The binder covers a patch of strands and adjoining loops on the archaeal large ribosomal subunit protein uL14, where nonpolar side chains lie among charged ones. It is a minibinder of 92 residues that meets this surface with helices 3 and 4.

Target sequence: MGKVRKKLKVHVKTKGDLTKSLPVGAVLTCADNSGAKKLRIIAVKTMKTRKRQIMSAGVSDIAMCSVIAGNPDIKKTVVPAVIVRQRKEYLRVDGTRIKFSDNAAVVMTPEGTMKATEIRGPVAREAVQKWSSIGSAAKVVV

Starting binder: ERRRRLFRFAREARRLIEDALENGADPSEALRRLRRRYGGPKERRERFFFALFDALVDRLARAPSKDEEERREILEALMAYLDAYERYLEER

Backbone model:
Amino acid sequence: MGKVRKKLKVHVKTKGDLTKSLPVGAVLTCADNSGAKKLRIIAVKTMKTRKRQIMSAGVSDIAMCSVIAGNPDIKKTVVPAVIVRQRKEYLRVDGTRIKFSDNAAVVMTPEGTMKATEIRGPVAREAVQKWSSIGSAAKVVV
Amino acid sequence: ERRRRLFRFAREARRLIEDALENGADPSEALRRLRRRYGGPKERRERFFFALFDALVDRLARAPSKDEEERREILEALMAYLDAYERYLEER
């Protein structure tokens, strides 16, 4: 008996489903070498749904964050950041499901480029696809 | 020039927020009016700044009026973001 086509059944969802699990107040690890260590989401780019606006972020989304831990020069500042890892499992268009061991982000400039030059640990493919400067700084893309 | 306009936007926005912190008024509509006056960025360069500014103003507008602590936190976050943006513009 051949193997069941597991991806087809998981593909009942339309075209991947990036679950947006990180609301305002969520704490993220800063994965770059900007000097920030911990970030807290204070606002997310609003997404309209049939019910209401979504106030949560997921991998590849940009959010406004406060730096709650880090070097003195960046601590207590407010920066844009892009999510590069999330713990919440999400579905990719090829039917695979992926999750990371932590929730992490990298600091961005207001112009949408990375502020730092290096990312520690794996970076979700979706973030690299959306943000080319993150791809340049990433060592491992998953 | 656009840079000079962005500095002016930041100063006017800061003034509205400082007045609100002092007198307890809700500056949401005044901030939205200021934002419309300066328009959305025609260029990609500033669109993330304005999108995230708008997100905080939207959060402020939705904060319960009785939750003075949440409102103050949002206003202080707006101030910090304006400070960071002005610093960014000065460095470039």

All structures and binding effects described here come from calculation, not experiment. Each mutant is built on and compared with the parent, the best design up to that point. Mutations always refer to the binder.

## Mutant 1: R59K

Binder Arg59, on helix 3, hydrogen-bonds to the backbone of target Ile42. With lysine in its place, predicted affinity is lower. The mutant cannot be placed reliably on the target, which suggests that keeping the positive charge is not enough.

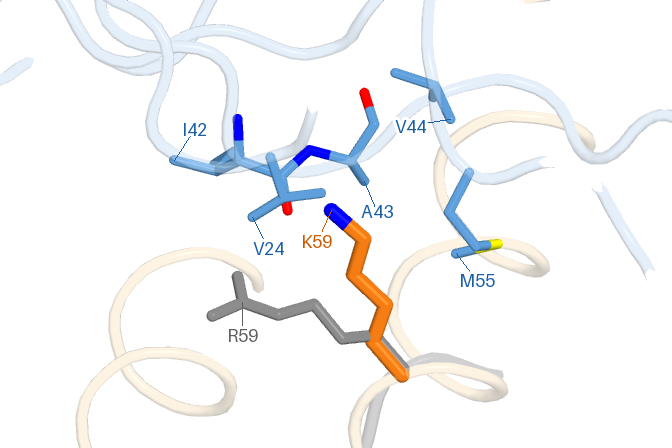
R59K overlaid on the parent's pose near target Val24, Ile42 and Ala43, with the old side chain gray, the new one orange and target residues blue. Only one of the repeated predictions is pictured each time, with dashes for its possible hydrogen bonds; the text follows the consensus of the predictions, so the two can differ.

## Mutant 2: F49E+Y88N

Binder Phe49, on helix 3, grazes target Pro110. Tyr88, on helix 4, rests against the target loop from Thr109 to Glu111 and hydrogen-bonds to Glu111. The calculation disfavors the pair and yields no dependable pose. Asparagine may be too short to cover the loop, or the new glutamate may repel Glu111.

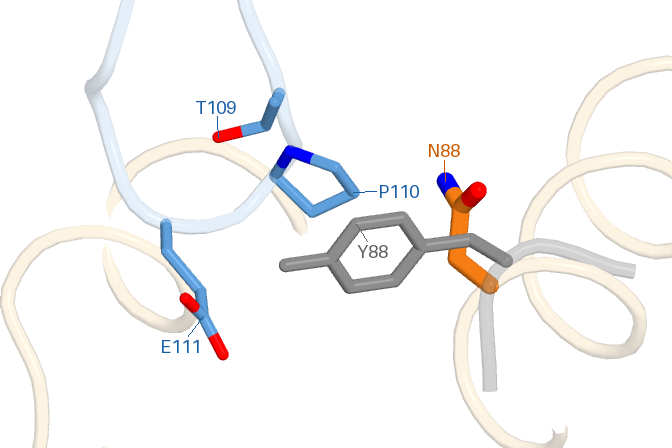
Y88N overlaid on the parent's pose beside target Thr109, Pro110 and Glu111.

## Mutant 3: R45G+F48E

On binder helix 3, Arg45 forms a salt bridge with target Glu111, and Phe48 lies against target Ile62, Glu111, Gly112 and Trp131. This mutant is predicted to bind more weakly, with an uncertain pose. Exchanging an aromatic ring for an acid while removing a nearby positive charge probably suits this partly nonpolar, partly acidic site poorly.

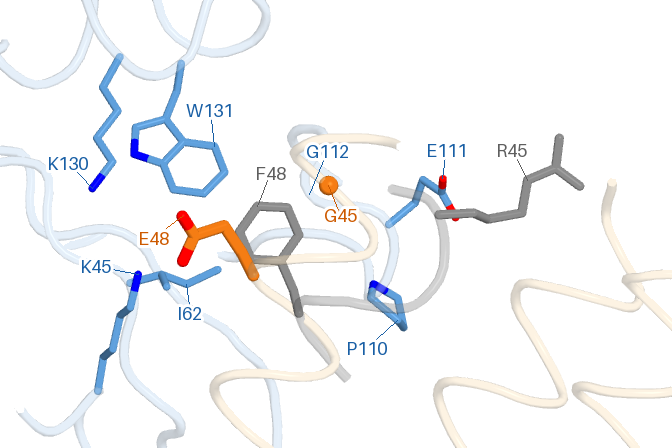
R45G+F48E with target Ile62, Pro110, Glu111, Gly112 and Trp131.

## Mutant 4: F53Q+L56V

Binder Phe53 only brushes target Met64, whereas Leu56 sits against target Ile42, Ala43 and Met64. Predicted affinity is lower, and the complex is not modelled with confidence. Both mutations reduce nonpolar bulk near Met64, a plausible cause, but their effects cannot be separated.

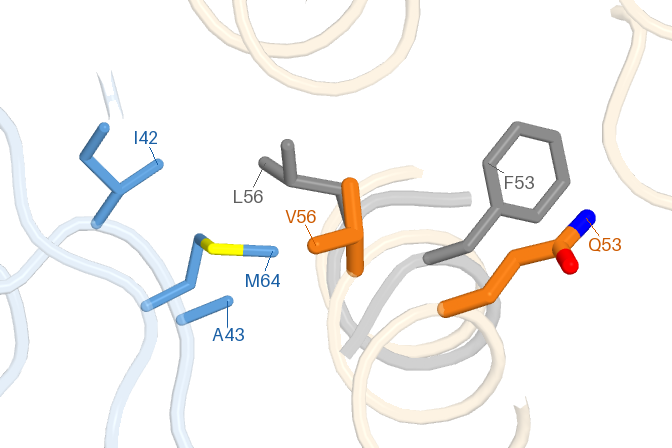
F53Q+L56V with target Ile42, Ala43 and Met64.

## Mutant 5: L52W+L56I

Binder Leu52 contacts target Ala63, Met64 and Pro80, a helical turn from Leu56 and its patch around target Ile42. The combination is disfavored by the calculation, which finds no reliable placement. Both new residues are hydrophobic, so shape may be the difficulty: tryptophan is bulky, and isoleucine branches next to the backbone.

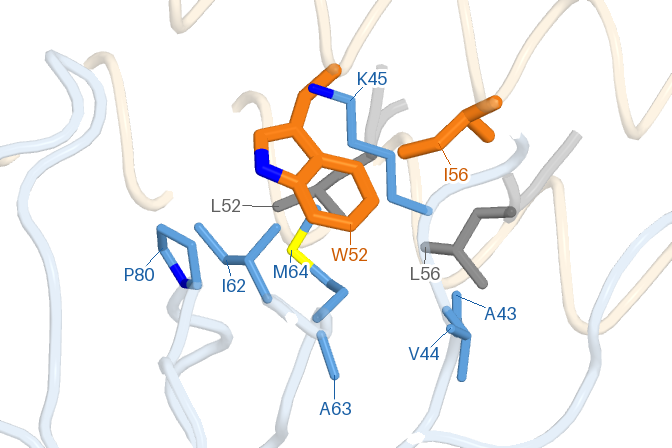
L52W+L56I with target Ala43, Ile62, Ala63, Met64 and Pro80.

## Mutant 6: R45A+L56I

These mutations replace binder Arg45, the partner of target Glu111, and Leu56, which touches target Ile42, Ala43 and Met64. Weaker binding is predicted, again without a trustworthy pose. Alanine cannot form the salt bridge, and isoleucine may fit less well than leucine. Either could be responsible.

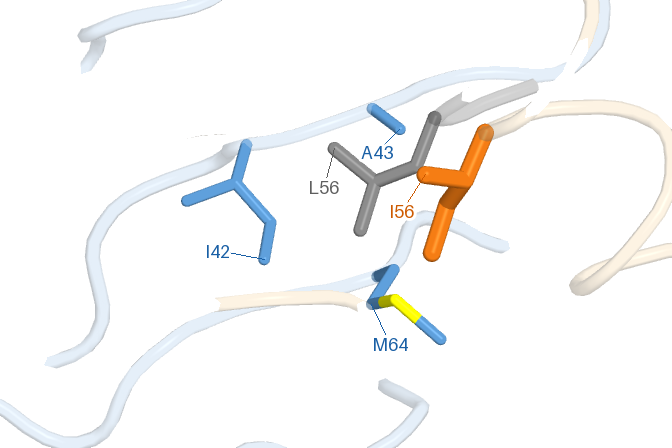
L56I beside target Ile42, Ala43 and Met64.

## Mutant 7: R59Q

Glutamine replaces binder Arg59, the hydrogen-bond donor to the backbone of target Ile42. Predicted affinity is higher, and this mutant becomes the parent. Gln59 gives up that bond and lies against target Val24 and Ala43. Elsewhere, binder Phe48 reaches target Pro110 as Tyr88 leaves it, binder Arg62 meets target Met55, and binder Glu73 meets target Ile42. A shorter, neutral side chain may let the helix settle better than arginine or lysine does.

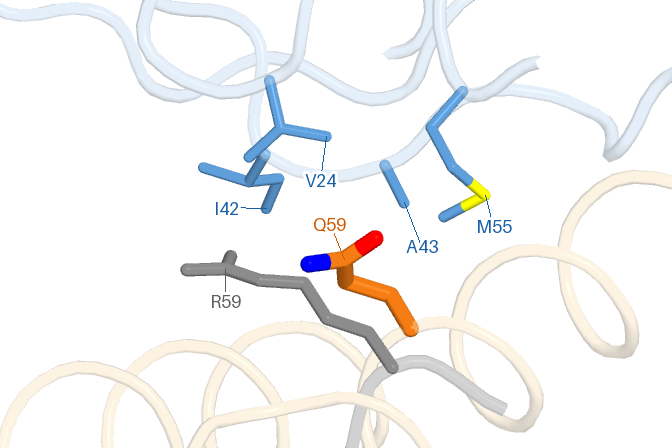
R59Q with target Val24, Ile42, Ala43 and Met55.

## Mutant 8: A55I+Q59I

Binder Ala55 makes only glancing contact with target Ala43, Val44 and Lys45, while Gln59 rests on target Val24 and Ala43. The double mutant is predicted to bind much more weakly, and its position is unresolved. Branched isoleucines may crowd this stretch, and position 59 also loses its polar group.

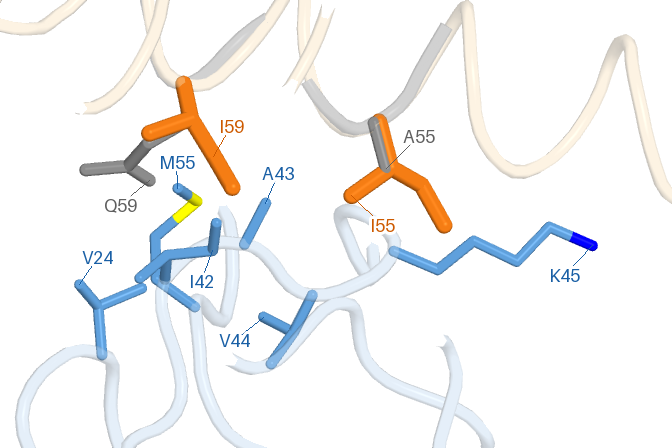
A55I+Q59I overlaid on the parent's pose near target Val24, Ala43, Val44 and Lys45.

## Mutant 9: R45K

In the current parent, binder Arg45 touches target Glu111 without forming a salt bridge. Predicted affinity is essentially unchanged by lysine, so the parent is retained. Lys45 keeps the contact and adds a salt bridge, perhaps worth little because water competes for exposed charges.

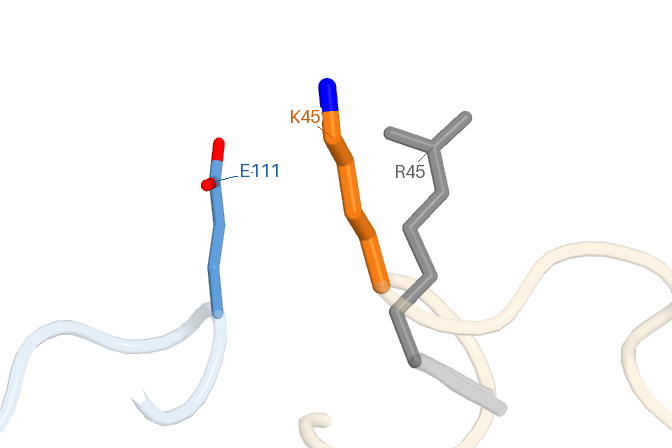
R45K beside target Glu111.

## Mutant 10: E73Y

Binder Glu73, on helix 4, pairs with the positive charge of target Arg40 and touches target Ile42. The calculation strongly disfavors tyrosine here and gives no credible pose. The likely costs are the lost charge pairing and the need to accommodate a large ring.

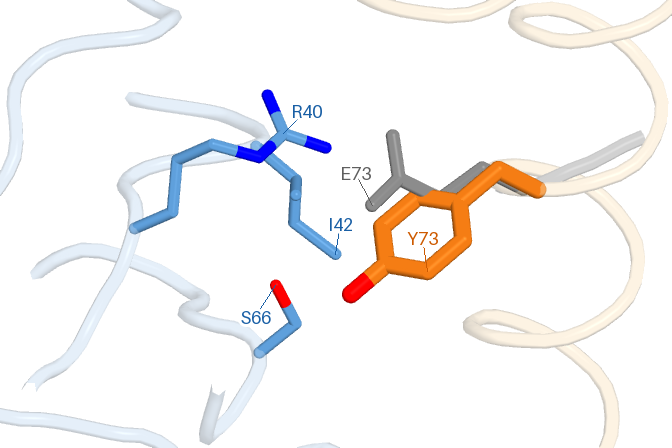
E73Y overlaid on the parent's pose near target Arg40, Ile42 and Ser66.

## Mutant 11: A80L

Binder Ala80, on helix 4, sits against target Val78. The leucine mutant is predicted to bind more weakly. Leu80 still touches Val78 and finds no new partner, so the contacts do not explain the loss. Space may simply be limited.

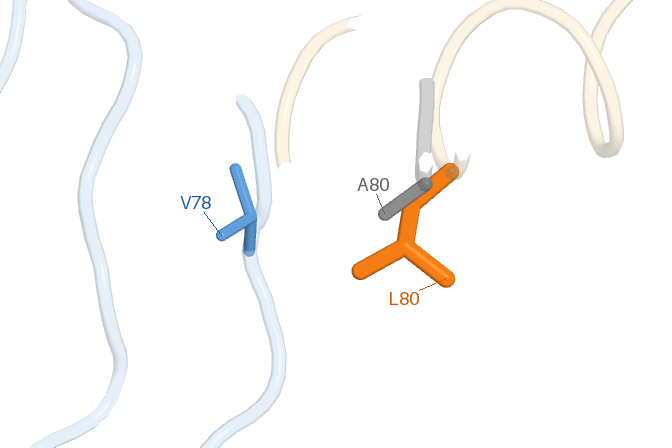
A80L beside target Val78.

## Mutant 12: L52M+A55M

Binder Leu52 now lies on target Ile62, Met64 and Pro80, and Ala55 skims target Ala43, Val44 and Lys45. Predicted affinity is much higher, and both mutations are carried forward. Binder Met52 keeps the leucine's partners, while binder Met55 spreads across target Ala43 to Lys45 and Ile62 to Met64.

Binder Arg62 gains a hydrogen bond to the backbone of target Val44, and Tyr88 regains target Pro110. Binder Leu56 and Glu73 lose touch with target Ala43 and Ile42, respectively. Flexible, unbranched methionine probably fills space that alanine leaves empty, although neither mutation is tested alone.

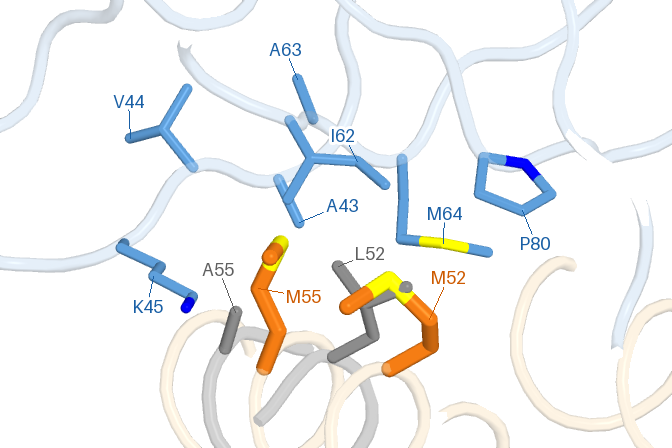
L52M+A55M with target Ala43 to Lys45, Ile62 to Met64 and Pro80.

## Mutant 13: M55D+A77I

Binder Met55 spans the target segments around Val44 and Ala63, and Ala77, on helix 4, touches target Val78. This pair is strongly disfavored by the calculation, and the binder shifts position. Asp55 touches target Lys45 and hydrogen-bonds to the backbone of target Thr46, while Ile77 meets target Ile42 and Met64.

Binder Tyr81 and Tyr85 gain hydrogen bonds to the target's Pro110 backbone and Glu111, but binder Met52 leaves target Ile62 and Pro80, and Leu56 leaves target Ile42. The new bonds apparently cannot replace the nonpolar packing, which either mutation may disturb.

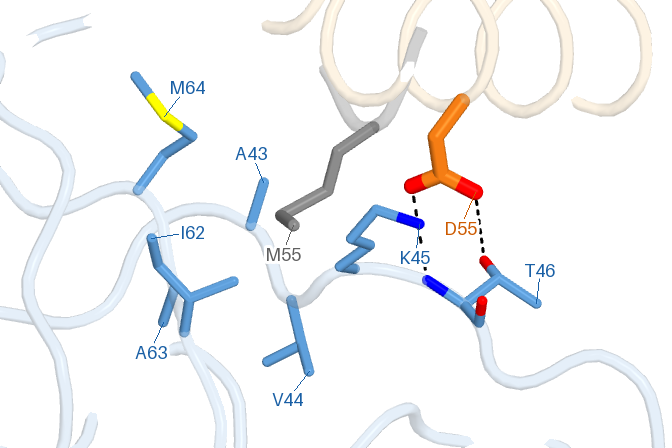
M55D with target Ala43 to Thr46 and Ile62 to Met64.

## Mutant 14: M52I+Y88Q

Binder Met52 contacts target Ile62, Met64 and Pro80. Tyr88 covers target Pro110 and Glu111 and hydrogen-bonds to the latter. The mutant is predicted to bind more weakly. Ile52 no longer reaches Pro80, and Gln88 stays on the loop without the hydrogen bond.

Binder Tyr81 gains a bond to the backbone of target Pro110, but Leu56, Arg62 and Ala80 of the binder lose their links to target Ile42, Val44 and Val78, respectively. Shorter side chains at both sites may loosen the fit.

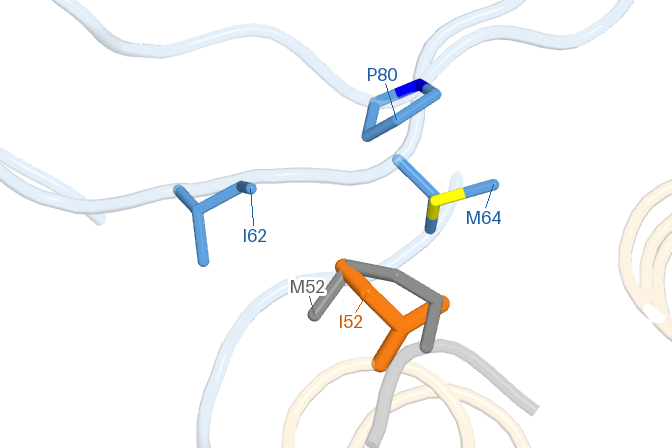
M52I with target Ile62, Met64 and Pro80.

## Mutant 15: R45K+R92Q

Binder Arg45 touches target Glu111, which forms a salt bridge with Arg92 at the binder's C-terminus. The calculation favors this mutant, making it the new parent. Binder Lys45 takes over the salt bridge, and Gln92 hardly contacts Glu111. Since R45K alone is neutral in an earlier parent, the gain may come from R92Q or the combination, perhaps through less crowding of positive charges.

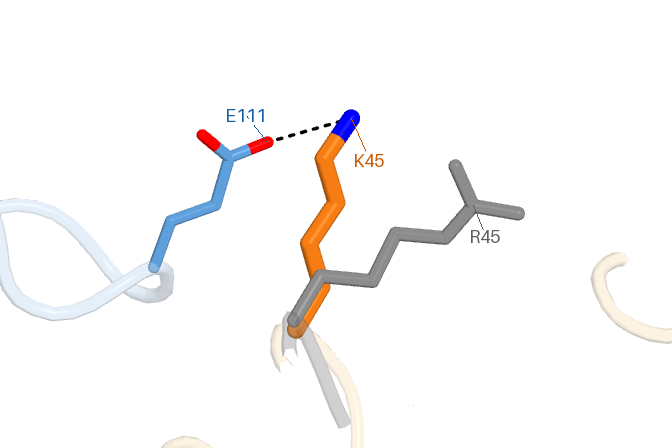
R45K beside target Glu111.

## Mutant 16: F48S+Q59F

Binder Phe48 nestles among target Ile62, Pro80, Pro110, Glu111, Gly112 and Trp131. Gln59 now rests on target Ala43 and hydrogen-bonds to the backbone of target Val44. Predicted affinity is much lower, and no convincing pose emerges. Serine would leave the aromatic site largely empty, and a phenylalanine side chain cannot make the glutamine's bond, so both may contribute.

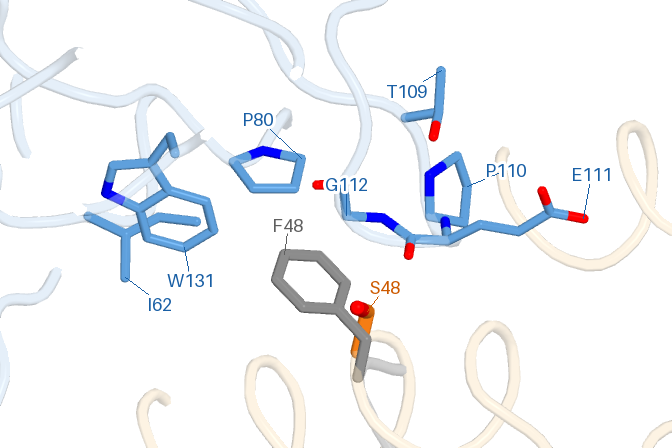
F48S overlaid on the parent's pose near target Ile62, Pro80, Pro110 and Trp131.

## Mutant 17: Q59D

Only binder Gln59 changes, the residue touching target Ala43 and bonded to the backbone of target Val44. Much weaker binding is predicted. Asp59 keeps the Ala43 contact but loses the bond. Binder Met52 also leaves target Pro80, and binder Met55 leaves target Ile62 and Ala63. A short, charged side chain with no hydrogen to donate probably suits this backbone poorly and unsettles the neighboring packing.

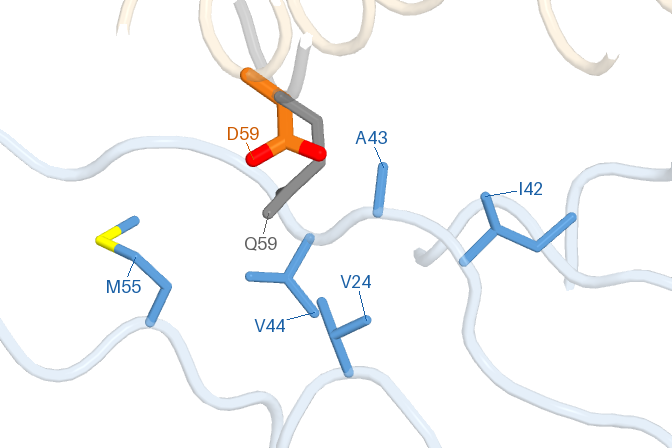
Q59D with target Val24, Ile42, Ala43, Val44 and Met55.

## The final design

The best design is mutant 15, carrying R45K+L52M+A55M+R59Q+R92Q. It is predicted to bind much more tightly than the starting binder, and its interface is modelled with confidence.

Final binder: ERRRRLFRFAREARRLIEDALENGADPSEALRRLRRRYGGPKERKERFFFAMFDMLVDQLARAPSKDEEERREILEALMAYLDAYERYLEEQ

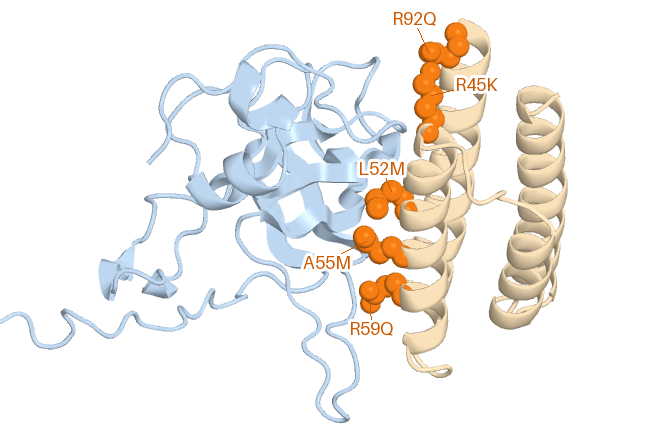
The final complex, with the target pale blue, the binder pale orange and side chains that differ from the start shown as orange spheres.

The predictions favor a nonpolar center on binder helix 3: Phe48 between target Pro110 and Trp131, flexible methionines at 52 and 55 over target Ile62 and Met64, and Leu56 against target Ile42 and Met64. The evidence for these positions comes from paired mutations. At binder position 59, single mutations favor neutral, polar glutamine over arginine, lysine and aspartate.

Around this center, the calculations favor binder Glu73 opposite target Arg40 and a small Ala80 against target Val78. Target Glu111 is met by a basic residue at binder position 45 and by Tyr88, with glutamine at 92 in the best combination. Binder Arg62, Tyr81 and Tyr85 also make contact but are untested.

The changes to avoid, on these predictions, are acids or small polar residues in the nonpolar center, tryptophan or β-branched residues at binder positions 52, 55 and 56, and shorter replacements for Tyr88, although each appears only alongside another mutation. Tyrosine at 73 and leucine at 80 are each disfavored on their own.